# Reviewing a nanobody against a Paenibacillus YopX domain protein

A tyrosine on a short helix near the C-terminus is the landmark of this site on the YopX domain-containing protein from Paenibacillus. Around it lie a strand and loops rich in charged residues.

Target: MSRPIKFRVWDEQNKRMLGSDCVDLLIDFSGRVNSHDTGVLNGYNNTPQYPIMQYTGVHDDTEEQAELFDGDIAEVEYEGQKHICKVKYCGGGYMFVADSLPDSYLWLSEFIEFDREYCWAEGTKKLGNIHDHPYLLEAAQ

Starting nanobody (VHH): QVQLVESGGGLVQVGGSLRLSCVVSGSTLGVKSMGWYRQAPGKRREMVADIFSNGLIYYAGSVKGRFTISRDNAKKTSYLQMNNVKPEDTGVYYCRLYRDDSYWGQGTQVTVSS

Structure prediction before any mutation:
Amino acid sequence: MSRPIKFRVWDEQNKRMLGSDCVDLLIDFSGRVNSHDTGVLNGYNNTPQYPIMQYTGVHDDTEEQAELFDGDIAEVEYEGQKHICKVKYCGGGYMFVADSLPDSYLWLSEFIEFDREYCWAEGTKKLGNIHDHPYLLEAAQ
Amino acid sequence: QVQLVESGGGLVQVGGSLRLSCVVSGSTLGVKSMGWYRQAPGKRREMVADIFSNGLIYYAGSVKGRFTISRDNAKKTSYLQMNNVKPEDTGVYYCRLYRDDSYWGQGTQVTVSS
Repeated sequence: MSRPIKFRVWDEQNKRMLGSDCVDLLIDFSGRVNSHDTGVLNGYNNTPQYPIMQYTGVHDDTEEQAELFDGDIAEVEYEGQKHICKVKYCGGGYMFVADSLPDSYLWLSEFIEFDREYCWAEGTKKLGNIHDHPYLLEAAQ
Repeated sequence: QVQLVESGGGLVQVGGSLRLSCVVSGSTLGVKSMGWYRQAPGKRREMVADIFSNGLIYYAGSVKGRFTISRDNAKKTSYLQMNNVKPEDTGVYYCRLYRDDSYWGQGTQVTVSS
């Protein structure tokens, strides 16, 4: 079965995350954020005003099984240490990125466990995201 | 469906204390990152305190040392203990549950009077 396709959009002007409760915004097939009533808001996906973040298809390793999105911040256990990482899409995959990691990144796929239709990243715990909680990355550095 | 209910707001004298509570209902999978935000008249909503699923806690500089955030995961409740309150703490306080979607309470008014 195909994975759920989900997005979040950051509204930089109002400093808020727009998600499933947003009924008047659309992402068109070109990846542009549109208002049903007013048309195209940013013209291109991932513009500074309306960054788009896609669900990775992978949950964290908690009882809540939180969904990991592009731009999320997670605590990642690696080689007996905990790292505060951001989730970033790059080159056909997602990475955990942190300066405290040996090469500054690890591929999300290296953490994947699965059971039937669910995938999760072992040893991970979602904290927040780079837009709502930028200070998480500052404290971790 | 997830609902957040704040309580404990009201009038408090400068230098006084007030404790806010936020109960989360409609979720069986627990409560992870929770926070308190506030909005003063004519200002944007700002973070006051966050507690994250890994136990990290962050405070806005203006409340650090005076306010304390805590949570009771068994009761699905977040608390904000406000001590030594100042006039600039006046505003509507919102609790927040951070998950895949942003969930906010309706807010509770805190008014600091001299």

Structures and outcomes alike are computed, not measured: each effect comes from comparing predicted interfaces. Numbering runs sequentially along each chain, with no antibody scheme.

At the start, binder M47, D50, F52 and Y58 surround the landmark, target Y135, while CDR3 reaches toward target R8, K126 and D132. Each step changes one residue of the current lead, the best design so far.

## 1. Y98S

Y98S, in CDR3, is expected to help. The tyrosine lies along target K126, L127, G128 and H133 and hydrogen-bonds to R8 and N129. Serine trades all this for a hydrogen bond to H133. The binder resettles, with its Y37 and D50 gaining contacts with target Y135, so removing the ring may permit a better overall fit. This variant becomes the current lead.

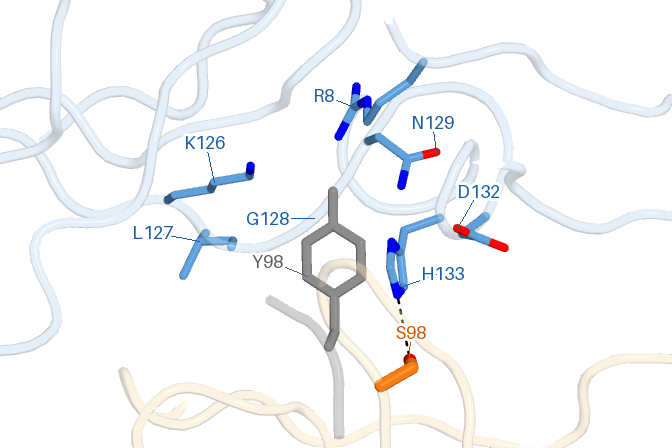
Y98S near target R8, K126, N129 and H133, with the old side chain gray, the new one orange and target residues blue. Here and below, any dashes link polar atoms that lie close in one sampled model; the discussion ignores those that don't recur across predictions.

## 2. D50I

With D50I, in CDR2, the modelled interface deteriorates sharply. Aspartate rests against target Y135 and hydrogen-bonds to it. Isoleucine cannot make that bond, a plausible reason why the variant finds no reliable placement. D50 stays.

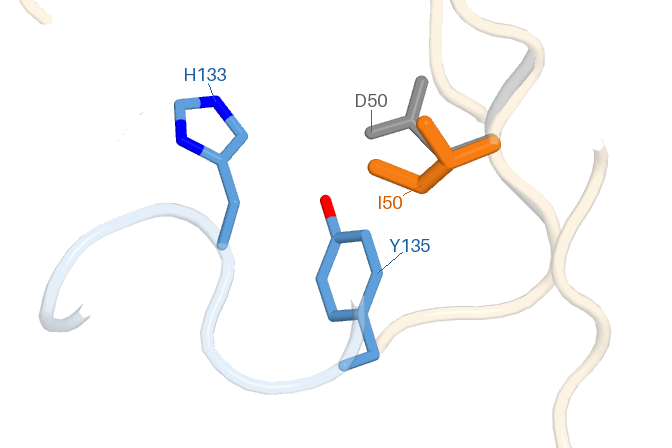
D50I laid onto the earlier design's pose, beside target H133 and Y135.

## 3. L29S

The modelled interface improves with L29S, in CDR1. Neither residue touches the target consistently, so the effect is probably indirect, perhaps through the loop's shape. The binder shifts, and its K32 gains a salt bridge to target E64 and contact with K126 and L127, while its Y37 loses the bond to Y135. The current lead now carries Y98S+L29S.

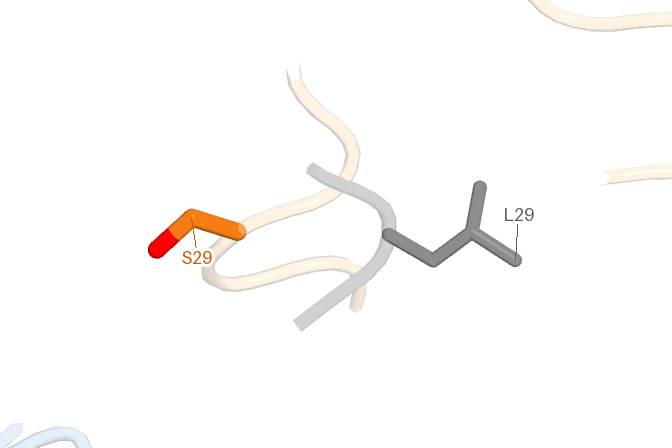
L29S, with the old binder laid onto the new pose and no target residue close enough to draw.

## 4. S33L

S33L, also in CDR1, is expected to hurt badly. The serine hydrogen-bonds to target H133. Leucine removes the hydroxyl and adds bulk, either of which could explain why the prediction no longer settles on a binding position. The change is dropped.

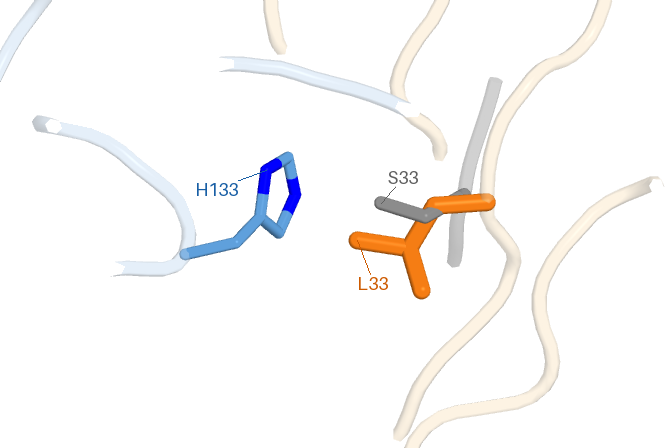
S33L beside target H133.

## 5. S102D

At the end of CDR3, S102D makes the modelled interface deteriorate. Serine hydrogen-bonds to target D132 and, partly through its backbone, to R16 and M17. Aspartate loses these bonds and sets a negative charge beside D132, where repulsion is likely. The current lead keeps S102.

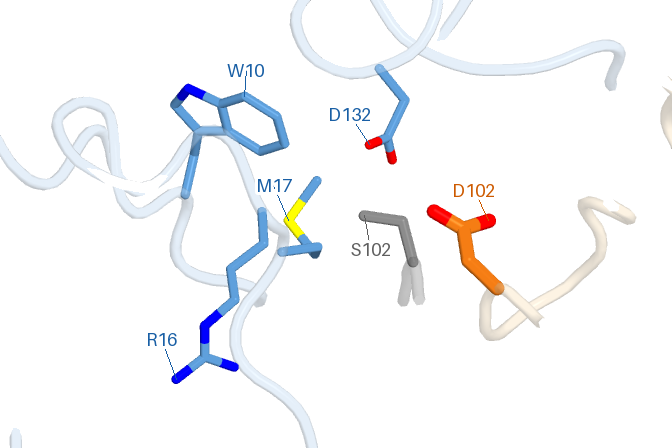
S102D among target W10, R16, M17 and D132.

## 6. S33D

A large deterioration in the model follows S33D. The bond to target H133 gives way to a salt bridge with K125, but in a different binding orientation. Since leucine also fares poorly, the original arrangement seems to need something small, neutral and polar here. S33 remains.

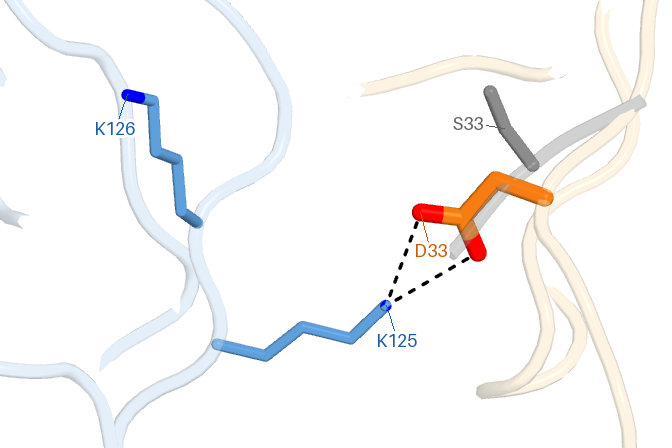
S33D near target K125 and K126, with the old binder laid onto the new pose.

## 7. K32Y

K32Y, in CDR1, leaves the modelled interface about level. Tyrosine gives up the salt bridge to target E64, keeps contact with K126 and L127, extends to G128 and H133, and hydrogen-bonds to N129. Elsewhere, binder N54 loses its bond to target E75. Gains and losses apparently cancel, and the lysine is retained.

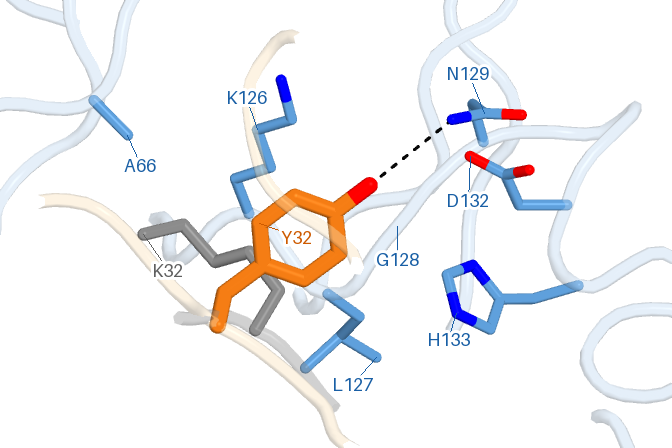
K32Y alongside target K126, L127, G128, N129 and H133.

## 8. S102Y

S102Y is expected to hurt considerably. Tyrosine still hydrogen-bonds to target D132 and leans on it and H133, but the binder moves and the bonds to R16 and M17 disappear. Aspartate loses them too, suggesting that serine's small size lets this loop approach the target strand. The current lead stands.

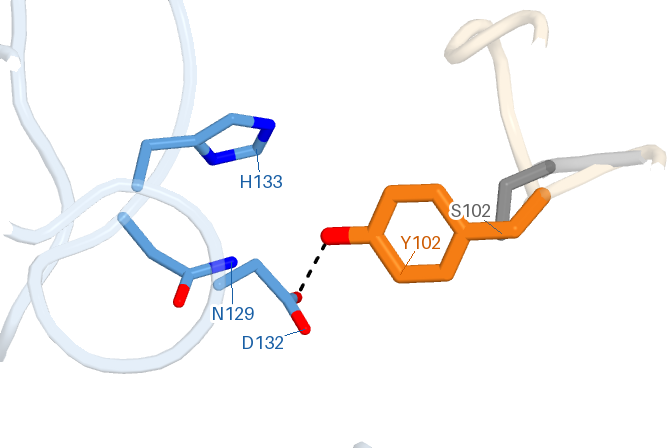
S102Y near target N129, D132 and H133, with the old binder laid onto the new pose.

## 9. Y58W

Little difference is predicted for Y58W, in CDR2. Both rings cover Y135, L136 and A139 on the target helix. An aromatic face appears to suit this nonpolar patch, with no evident reward for enlarging it. Y58 is kept.

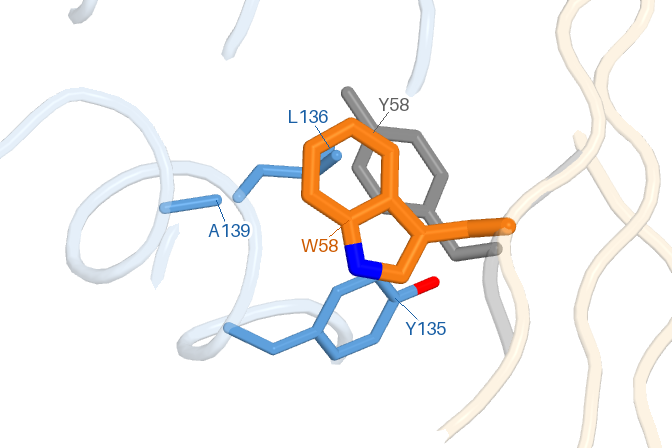
Y58W against target Y135, L136 and A139.

## 10. D101I

The modelled interface deteriorates markedly with D101I, in CDR3. Aspartate touches target G19, whereas isoleucine meets M17 and L18. That hydrophobic pairing looks reasonable and does not itself explain the result. However, binder R96, S98 and D100 lose polar links to target K15, D132 and K126 respectively, so the loop may be disturbed. The change is set aside.

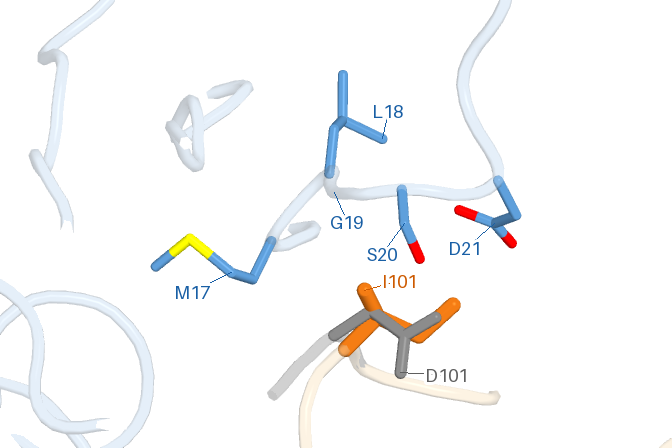
D101I beside target M17, L18 and G19.

## 11. D50P

D50P is expected to hurt severely. No dependable complex emerges. Proline, like isoleucine, cannot hydrogen-bond to target Y135 as aspartate does, and it may also distort the binder's strand. The current lead is unchanged.

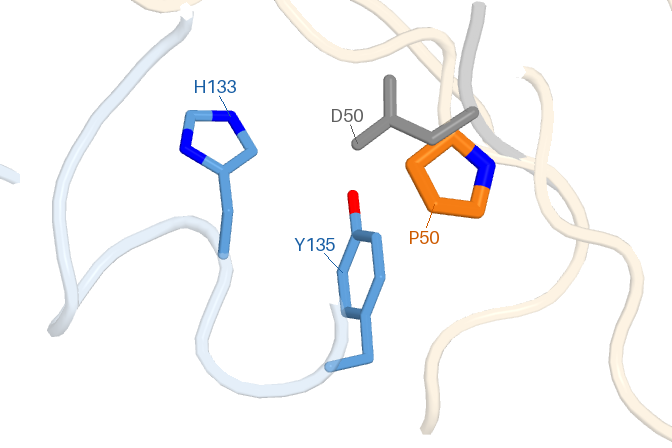
D50P laid onto the earlier design's pose, near target H133 and Y135.

## 12. R96N

R96N, at the base of CDR3, is expected to hurt. Arginine forms a salt bridge with target D132 and hydrogen-bonds to the backbones of K15 and D132. Asparagine makes no lasting contact, presumably because it lacks both the reach and the charge. R96 stays.

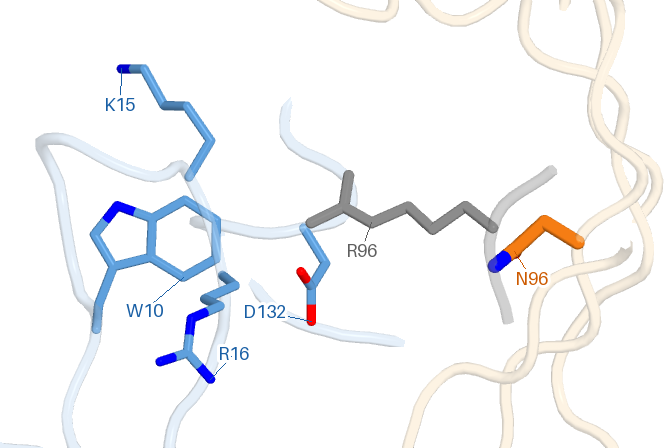
R96N near target W10, K15, R16 and D132.

## 13. D50V

Under D50V, the modelled interface deteriorates steeply. Again, the binder cannot be placed with confidence. Valine is near aspartate in size, so the shared failing of all three replacements is probably the missing polar partner for target Y135. Aspartate is retained.

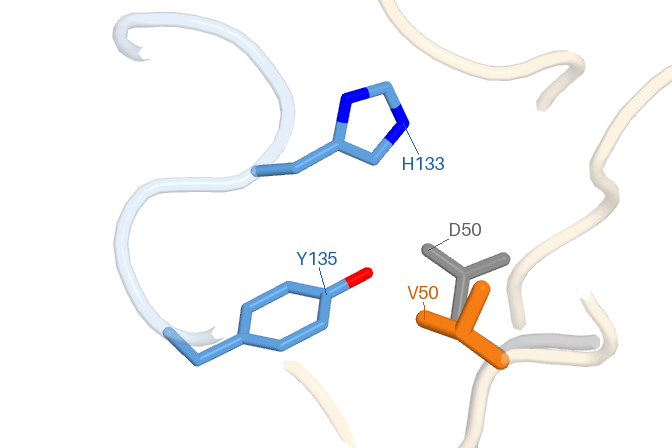
D50V laid onto the earlier design's pose, next to target H133 and Y135.

## 14. K32R

K32R is expected to be roughly neutral. Arginine still lies against target K126 and L127, but loses the E64 salt bridge and brings its charge close to that of K126. Tyrosine also does without the bridge, so it appears dispensable. The current lead keeps K32.

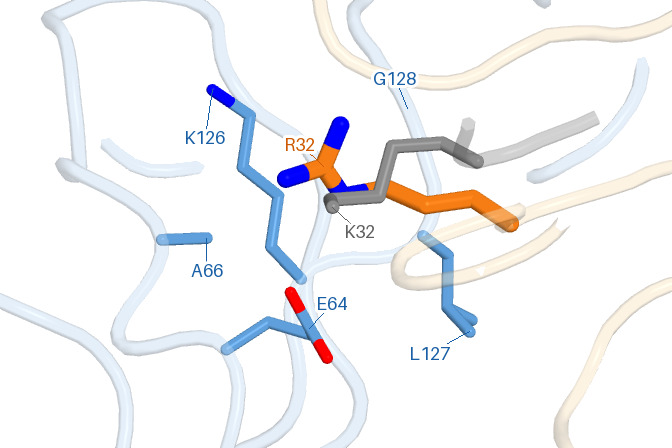
K32R near target E64, K126 and L127.

## 15. D100G

For D100G, in CDR3, the model shows a large deterioration. Aspartate forms salt bridges with target R8 and K126, which seem to outweigh its closeness to the acidic E67. Glycine makes no consistent contact and may loosen the loop, and the binder shifts. The change is not adopted.

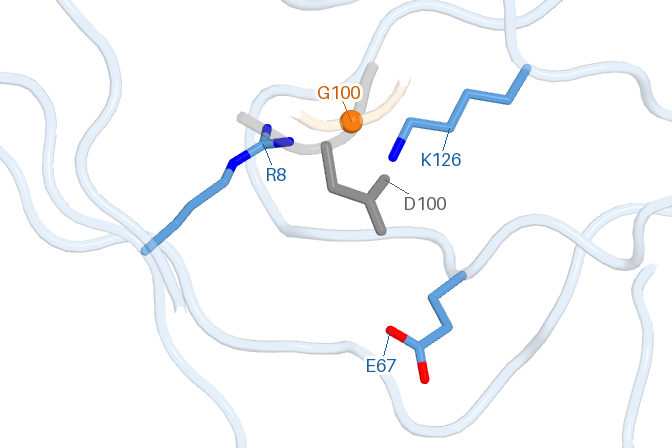
D100G among target R8, E67 and K126.

## The resulting design

The best design overall carries Y98S+L29S. Its modelled interface is far better than the starting one, though predicted with only moderate confidence.

Final nanobody: QVQLVESGGGLVQVGGSLRLSCVVSGSTSGVKSMGWYRQAPGKRREMVADIFSNGLIYYAGSVKGRFTISRDNAKKTSYLQMNNVKPEDTGVYYCRLSRDDSYWGQGTQVTVSS

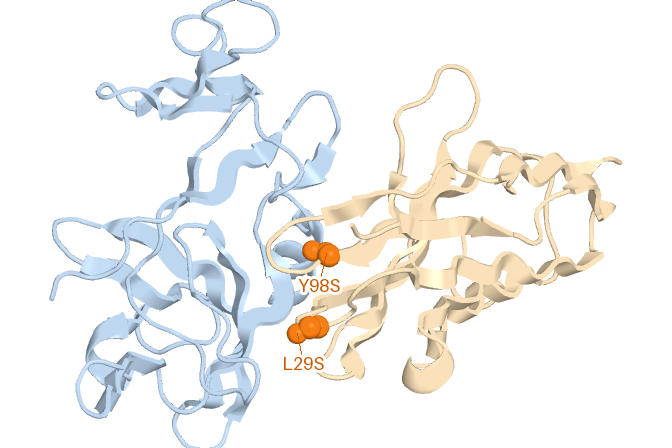
The whole final complex, with the target pale blue, the binder pale orange and side chains that differ from the start as orange spheres.

## What this target wants

At target Y135, the predictions favor a hydrogen-bonding aspartate at binder position 50, flanked by nonpolar and aromatic side chains. Tyrosine and tryptophan serve about equally at 58. Binder M47 and F52 also contact this helix, but are untested.

In CDR3, they favor complementary charges: binder R96 for target D132, and binder D100 for target R8 and K126. Serine is preferred at binder 33, facing target H133, and at 102, facing target R16, M17 and D132. It also outperforms the original larger residues at 98 and, probably indirectly, at 29. Binder position 32 accepts lysine, arginine or tyrosine, all of which lie against target K126 and L127.

The models argue against nonpolar replacements at binder 50, bulk or negative charge at 33 and 102, isoleucine in place of aspartate at 101, and stripping the charge from 96 or 100.